# Shaping a minibinder against a PadR family protein

The target was the transcription regulator PadR N-terminal domain-containing protein.

Target sequence: MALRRGMLEPVVLATVEHHQRYAGEIAERLRAAGFPVQDGTLHPLLNRLRREGLVVHEWHESPTGPPRKYLTLSEDGRVQLEQFRAYFHTLASMLDSIGR

Starting binder sequence: SSEEEREAATKKLIEKLFKKHVDAIVEGIKVFAEKGGKEGADEAIQIVKDSYEASAKELEKEKTDAANEAIDNLGVMLKLFEILINRAAAKQ

A model of the two together, with the target as the first chain:
Amino acid sequence: MALRRGMLEPVVLATVEHHQRYAGEIAERLRAAGFPVQDGTLHPLLNRLRREGLVVHEWHESPTGPPRKYLTLSEDGRVQLEQFRAYFHTLASMLDSIGR
Amino acid sequence: SSEEEREAATKKLIEKLFKKHVDAIVEGIKVFAEKGGKEGADEAIQIVKDSYEASAKELEKEKTDAANEAIDNLGVMLKLFEILINRAAAKQ
């Protein structure tokens, strides 16, 4: 069931769980963790997550550049991320049992 | 074909390729269950990696935001599978 939607959305939600971040920081953290993200994917995805009510945004002034759109996790986004984590933990436990 | 028909075809392709990717993950789990250890893990990961590469190649031709997101989504699924399988192998 969870795999029908893929896993990109929950890993993106995780990047803003504890910190507000702008799109560039989100991409950097995903790539540093080994998750592939193309340059053009993230903005449309983040816009969709905002329209779905899973993230919220704020414009912040930047001391060294243009204002940036910072993203944080909404309450609905937090619920969805926690559901994904529970599912992922279940899968990990099953593989531990099967793997001898 | 019309723009609506093209978008519907791309969505159908994405759904088909996601299903194929899930099938590859299931096959990888079966291989790991049979062999276990680092050897089983490496083989399981390679099955899913081959699925990712084949699907990404098809999706790159679409040149749409939806197809590009799908490529990245399939890649994240592969990476999470690697993490899970390698973790399970290390506990043997």
């Amino acid at each position: 069931m969870a795999l029908r939607r893929g896993m990109l959305e929950p890993v993106v939600l995780a990047t803003v769980e504890h910190h507000q971040r702008y799109a560039g920081e989100i991409a950097e953290r995903l790539r540093a963790a080994g998750f592939p993200v193309q340059d053009g994917t993230l903005h449309p995805l983040l816009n969709r997550l905002r329209r779905e009510g899973l993230v919220v945004h704020e414009w912040h002034e930047s001391p060294t550049g243009p204002p940036r759109k910072y993203l944080t996790l909404s309450e609905d986004g937090r619920v969805q991320l926690e559901q994904f984590r529970a599912y992922f933990h279940t899968l990990a436990s099953m593989l531990d049992s099967i793997g001898r | 074909s019309s723009e609506e028909e093209r978008e519907a075809a791309t969505k159908k392709l994405i759904e088909k390729l996601f299903k194929k990717h899930v099938d590859a993950i299931v096959e990888g789990i079966k291989v790991f269950a049979e062999k276990g250890g680092k050897e089983g893990a490496d083989e399981a990961i390679q099955i899913v990696k081959d699925s990712y590469e084949a699907s990404a190649k098809e999706l790159e031709k679409e040149k749409t935001d939806a197809a590009n997101e799908a490529i990245d989504n399939l890649g994240v699924m592969l990476k999470l599978f690697e993490i899970l399988i390698n973790r399970a192998a290390a506990k043997q």

None of these binders was made or tested, so every structure and outcome is a computed prediction.

## The Gln38 loop and the pocket around Phe35

The first step made the binder mutations Asn68→His/Asp72→Glu. Asn68 had formed a backbone hydrogen bond to target Gln38, while Asp72 had rested against target Val37 and hydrogen-bonded to Gln38 and Thr41. The modelled interface deteriorated sharply, and the starting design was retained. No reliable binding pose emerged. The longer glutamate may have overshot the partners that aspartate reached, although His68 could also have been responsible.

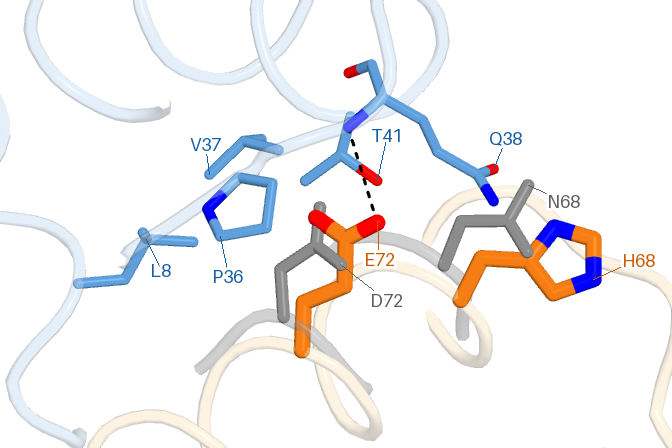
Asn68→His/Asp72→Glu near target Val37, Gln38 and Thr41, with old side chains in gray, new ones in orange and target residues in blue. Each close-up shows one of several predicted models, with close polar atoms joined by dashes; some don't hold up in repeat predictions, and the text doesn't count them.

Val22→Glu/Leu80→Phe changed a valine that touched target Leu3 and a leucine seated among target Met7, Phe35 and Phe88. The modelled interface improved, making this the best design so far. Glu22 had no lasting partner, whereas Phe80 kept the leucine's contacts and also reached target Val11 and Phe84. Fuller packing of this hydrophobic pocket was a plausible cause, though the mutations were not tested separately.

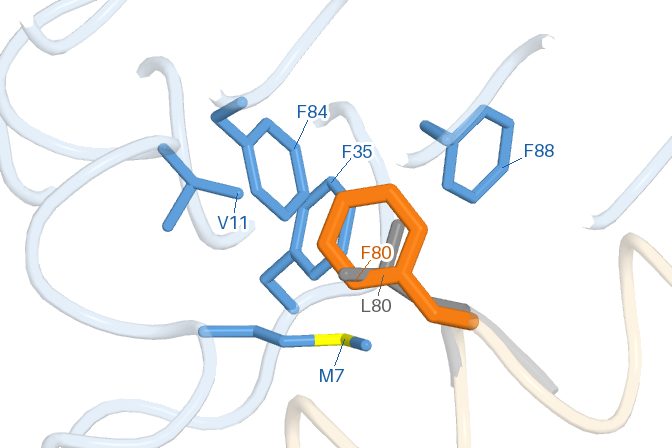
Leu80→Phe among target Met7, Val11, Phe35, Phe84 and Phe88.

Next came Phe18→Gln/Lys79→Phe. Phe18 had only grazed target Gly6, and Lys79 had lain against target Gly34 and Phe35. The modelled interface deteriorated greatly, so neither mutation was kept. Gln18 met target Arg5, but Phe79 lost Gly34, and binder Asn73 and Val76 stopped packing against target Leu8 and Val11, respectively. A rigid ring at 79 may have displaced the neighbouring stretch of helix.

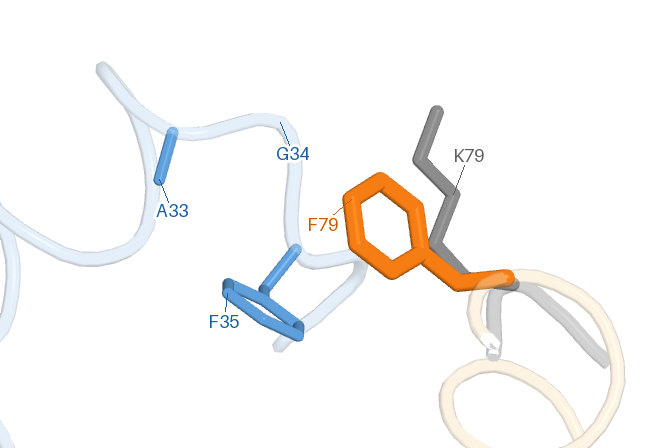
Lys79→Phe beside target Ala33, Gly34 and Phe35.

Val76→Met altered a single residue, nestled among target Met7, Leu8, Val11 and Phe35. The modelled interface deteriorated, and valine stayed. Methionine reached only the same partners, while binder Met77 lost its contact with target Met7. The longer side chain probably crowded a site that valine already filled.

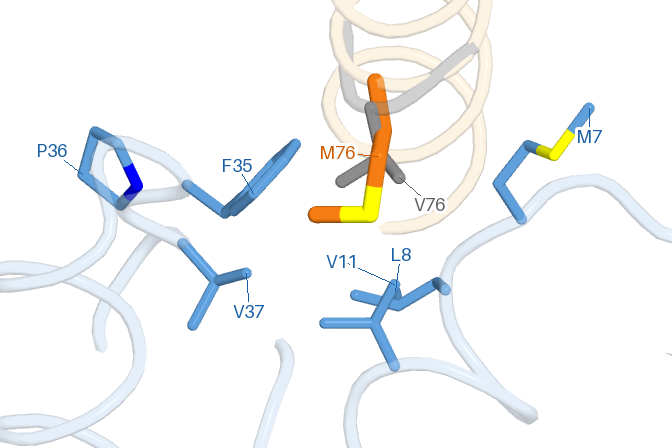
Val76→Met among target Met7, Leu8, Val11 and Phe35.

Val76→Met/Lys79→Phe combined two earlier mutations, at residues that both touched target Phe35. This time the modelled interface deteriorated severely, and the pair was discarded. The binder could not be placed with confidence. Since Met76 alone had cost less, Phe79 appeared to add harm, perhaps by crowding Phe35 further.

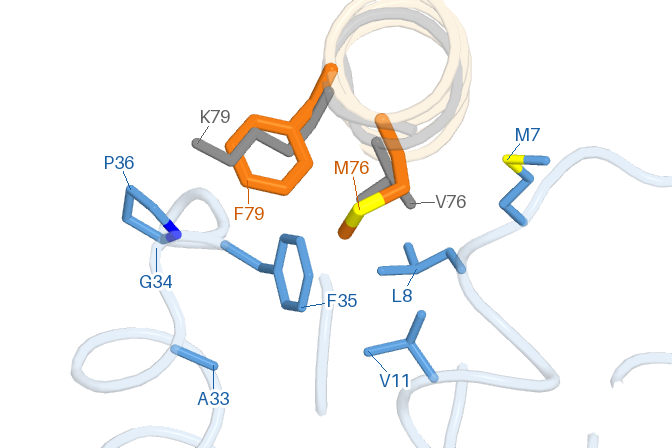
Val76→Met/Lys79→Phe near target Met7, Val11, Gly34 and Phe35.

## The helix carrying Phe88 and Asp96

Phe80→Tyr/Arg87→Asn replaced the ring in the hydrophobic pocket and an arginine that formed a salt bridge with target Asp96. A large deterioration of the modelled interface ruled the pair out. With no dependable pose, the cause remained uncertain. Burying a tyrosine hydroxyl could have been costly, as could removing the positive charge opposite Asp96.

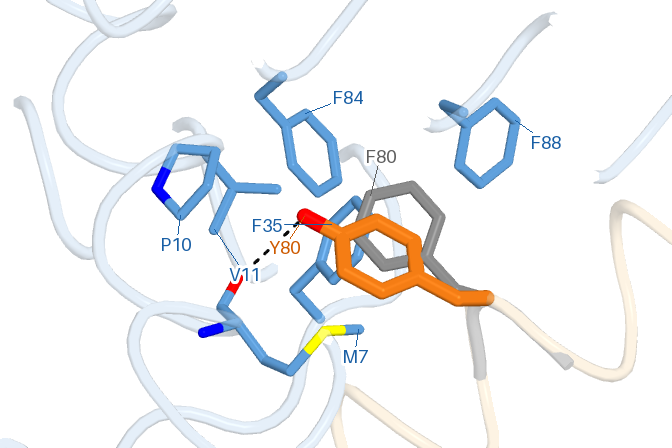
Phe80→Tyr among target Met7, Val11, Phe35, Phe84 and Phe88.

In Leu84→Phe/Lys91→Leu, the original leucine had contacted target Phe88, Leu91, Ala92 and Leu95, and the lysine had made a salt bridge with target Asp96. The modelled interface deteriorated markedly, and both mutations were dropped. Phe84 lost target Leu91, the binder's new Leu91 only brushed Asp96, and binder Ile85 left target Leu95. Excess bulk and the missing charge pair were both likely contributors.

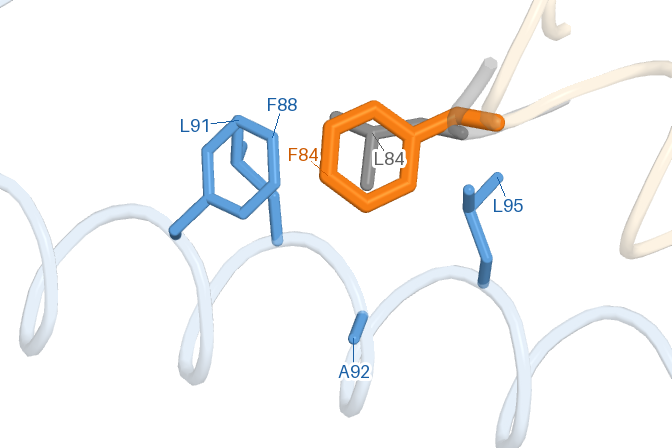
Leu84→Phe against target Phe88, Leu91, Ala92 and Leu95.

## Polar contacts around Met7, Gln38 and Arg48

Asn68→Arg/Met77→Asp changed the asparagine bonded through the backbone to target Gln38 and a methionine that leaned on target Met7. The modelled interface improved, and both mutations entered the best design so far. Arg68 kept the bond and spread over target Gln38, Gly40 and Thr41. Asp77 hydrogen-bonded to the Met7 backbone, although binder Val76 lost target Val11. A carboxylate suits an exposed backbone amide, but either mutation might have supplied the gain.

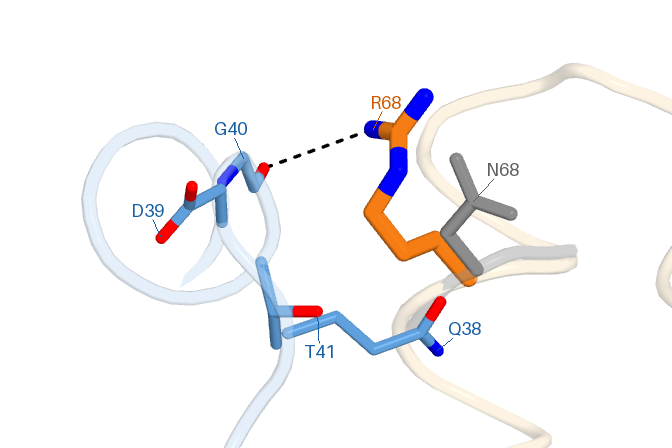
Asn68→Arg alongside target Gln38, Asp39, Gly40 and Thr41.

The next step was Glu69→Ile/Arg87→Tyr. Glu69 had touched target Thr41 and paired with Arg48, while Arg87 had paired with target Asp96. The modelled interface deteriorated steeply, and the charged residues were retained. Ile69 contacted target Thr41, Pro44 and Leu45, Tyr87 hardly reached Asp96, and binder Phe32 and Arg68 lost packing. The added hydrophobic contact apparently could not make up for the salt bridges.

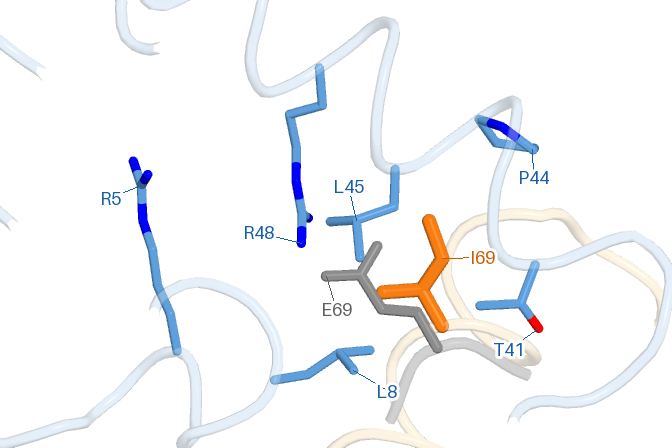
Glu69→Ile near target Thr41, Pro44, Leu45 and Arg48.

Arg68→Tyr/Lys79→Gln exchanged the arginine lying over target Gln38, Gly40 and Thr41 and the lysine beside target Gly34 and Phe35. The pair was rejected because the modelled interface deteriorated greatly. Tyr68 merely skimmed Gln38 and Thr41, without the backbone bond. Gln79 kept Phe35 and bonded to the Gly34 backbone, and binder Ile25 gained target Leu3. Looser contact at 68 may have outweighed these additions.

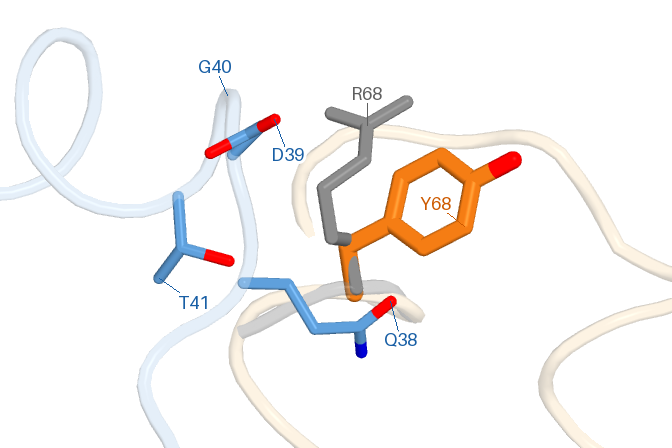
Arg68→Tyr beside target Gln38, Gly40 and Thr41.

Glu69→Trp/Lys91→His replaced the salt-bridge partners of target Arg48 and Asp96. The modelled interface deteriorated by a wide margin, and neither was kept. His91 still hydrogen-bonded to Asp96, but Trp69 made only a glancing contact with target Thr41. Binder Asn73 also lost its bonds to the backbone of target Arg5 and Leu8, suggesting that the disruption extended beyond the charge pairs.

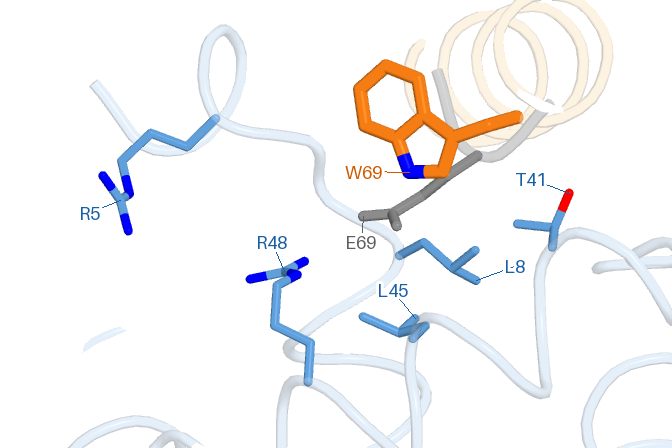
Glu69→Trp near target Arg5, Leu8, Thr41 and Arg48.

## The Leu95 patch and the edges of the interface

Ile85→Tyr changed a residue that rested on target Leu95. The modelled interface improved, and Tyr85 joined the best design so far. The tyrosine kept that contact while its surroundings adjusted: binder Ile29 moved from Leu95 to target Met94, binder Phe32 gained Leu95, and binder Asp77 settled against target Met7. The gain belonged to this single mutation, and probably came from better packing of the other residues.

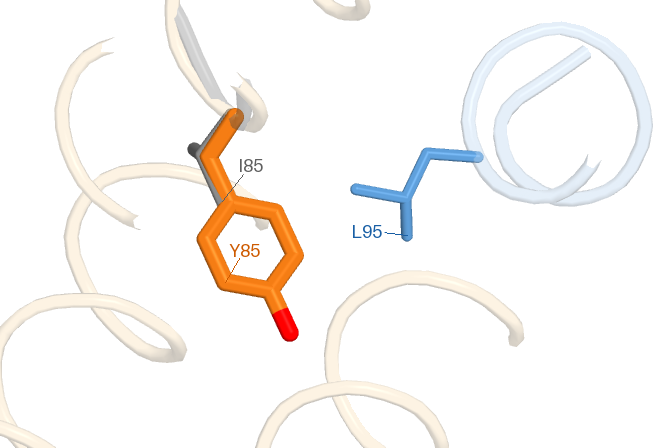
Ile85→Tyr against target Leu95.

Before Arg68→Tyr/Ala88→Ile, the arginine had lain along target Gln38, Gly40 and Thr41, now bonding to the Gly40 backbone, and the alanine had touched target Leu95. The modelled interface deteriorated drastically, so both were left in place. No trustworthy pose was available to explain it. Tyr68 had now appeared in two losing pairs, though a branched residue at 88 might also have fitted poorly.

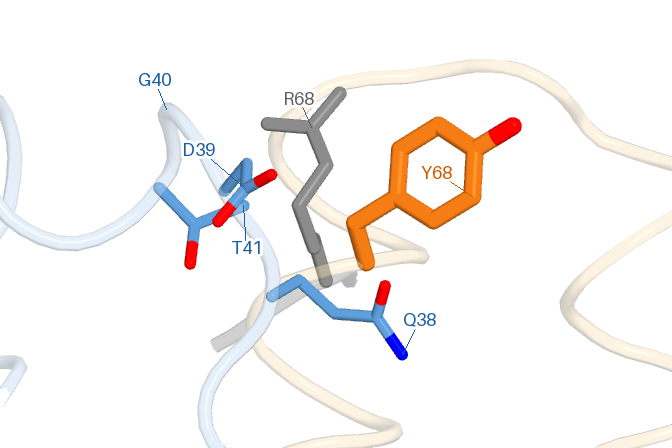
Arg68→Tyr near target Gln38, Asp39, Gly40 and Thr41.

Glu22→Val/Glu62→Arg involved a glutamate that by now touched target Ala2 and another with no persistent partner. The modelled interface was essentially unchanged, and the glutamates stayed. Val22 only brushed target Leu3, and Arg62 found no stable contact. Both positions seemed too peripheral to matter much.

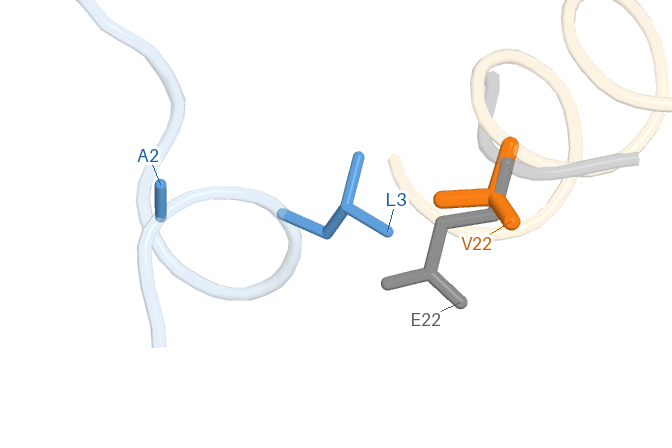
Glu22→Val beside target Ala2 and Leu3.

Ile29→Leu/Leu84→Ile swapped isomers at residues touching target Met94 and target Phe88, Leu91 and Ala92, respectively. The modelled interface deteriorated, and the swaps were abandoned. Leu29 added target Leu95, while Ile84 traded Ala92 for Leu95. These contacts did not clearly explain the loss, though branching nearer the backbone may have suited position 84 less well.

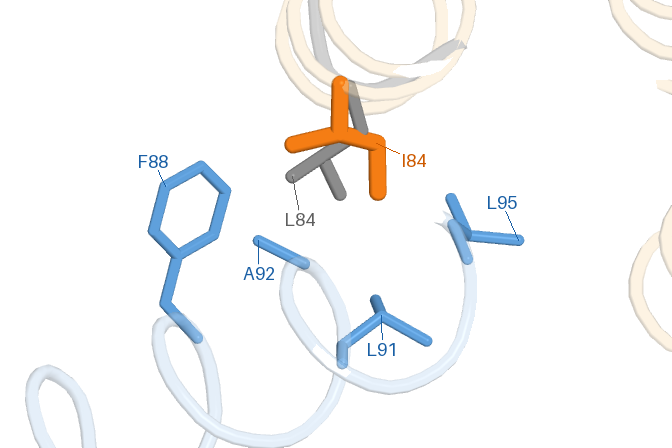
Leu84→Ile against target Phe88, Leu91, Ala92 and Leu95.

## Along the loop from Gly34 to Gln38

Lys79→Ser/Ala88→Phe shortened the residue against target Gly34 and Phe35 and enlarged the one against target Leu95. The modelled interface deteriorated heavily, and neither was carried forward. Ser79 kept Phe35 and bonded to the Gly34 backbone, and Phe88 reached target Ala92, Leu95 and Asp96. Despite other gains, binder Ile29 lost target Met94, and binder Phe32 lost target Leu95 and Gly99. The new ring may have pushed the binder's first helix aside.

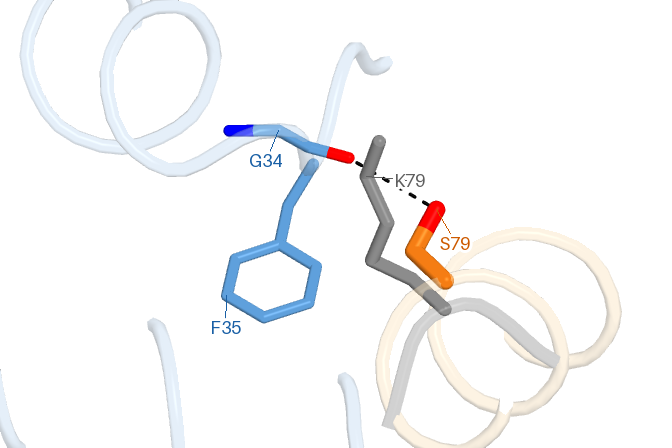
Lys79→Ser beside target Gly34 and Phe35.

Arg68→Asp/Phe80→Leu reversed the charge next to target Gln38, Gly40 and Thr41 and removed the ring touching target Met7, Val11, Phe35, Phe84 and Phe88. The modelled interface improved, and both mutations were adopted. Asp68 made just a backbone bond to Gln38, and Leu80 gave up Val11 and Phe84. Elsewhere, binder Phe18, Val76 and Asp77 gained target Arg5, Val11 and Gly6, respectively. Smaller side chains may have let the binder settle differently, though neither mutation could be credited alone.

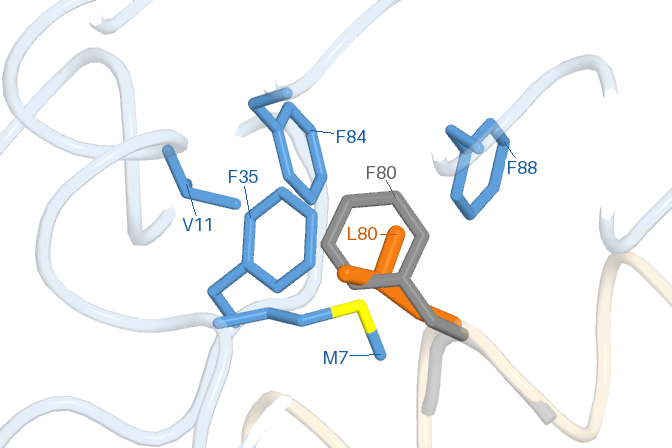
Phe80→Leu among target Met7, Val11, Phe35, Phe84 and Phe88.

## The whole interface

That step gave the best design overall, which differed from the start by Val22→Glu/Asn68→Asp/Met77→Asp/Ile85→Tyr. Its modelled interface was greatly improved and was predicted with confidence.

Final binder sequence: SSEEEREAATKKLIEKLFKKHEDAIVEGIKVFAEKGGKEGADEAIQIVKDSYEASAKELEKEKTDAADEAIDNLGVDLKLFEILYNRAAAKQ

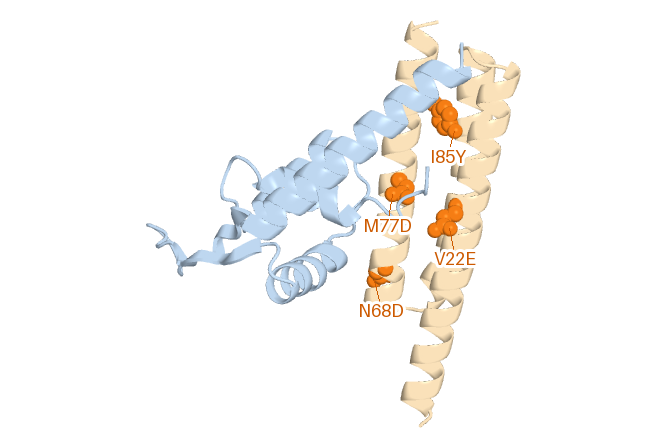
The final complex, with the target in pale blue, the binder in pale orange and side chains that differ from the start as orange spheres.

The predictions favored an interface carried by the binder's third helix, with a hydrophobic centre of modest side chains. Val76 and Leu80 filled the region around target Phe35, and Leu84 lay against the target helix bearing Phe88. Position 80 accommodated either leucine or phenylalanine. Near target Leu95, the favored arrangement was an aromatic Tyr85 and a small Ala88, supported by binder Ile29 and Phe32.

Around this centre, the predictions favored short polar side chains: Asp72 for target Gln38 and Thr41, and Asn73 and Asp77 for the backbone around target Met7. They also favored keeping Glu69 opposite target Arg48, Lys91 opposite target Asp96, and Lys79 along target Gly34 and Phe35. Binder Arg87 survived too, although its salt bridge was absent from the final model. Most of this evidence came from paired mutations, and Asn73 was never varied. Position 68 accepted asparagine, arginine or aspartate, so its charge seemed secondary.

The modelling argued most directly against methionine at binder position 76 and phenylalanine at 79. Less certainly, it disfavored rings at 68 or 84, glutamate at 72, tyrosine at 80, bulk at 88 and removal of the salt bridges.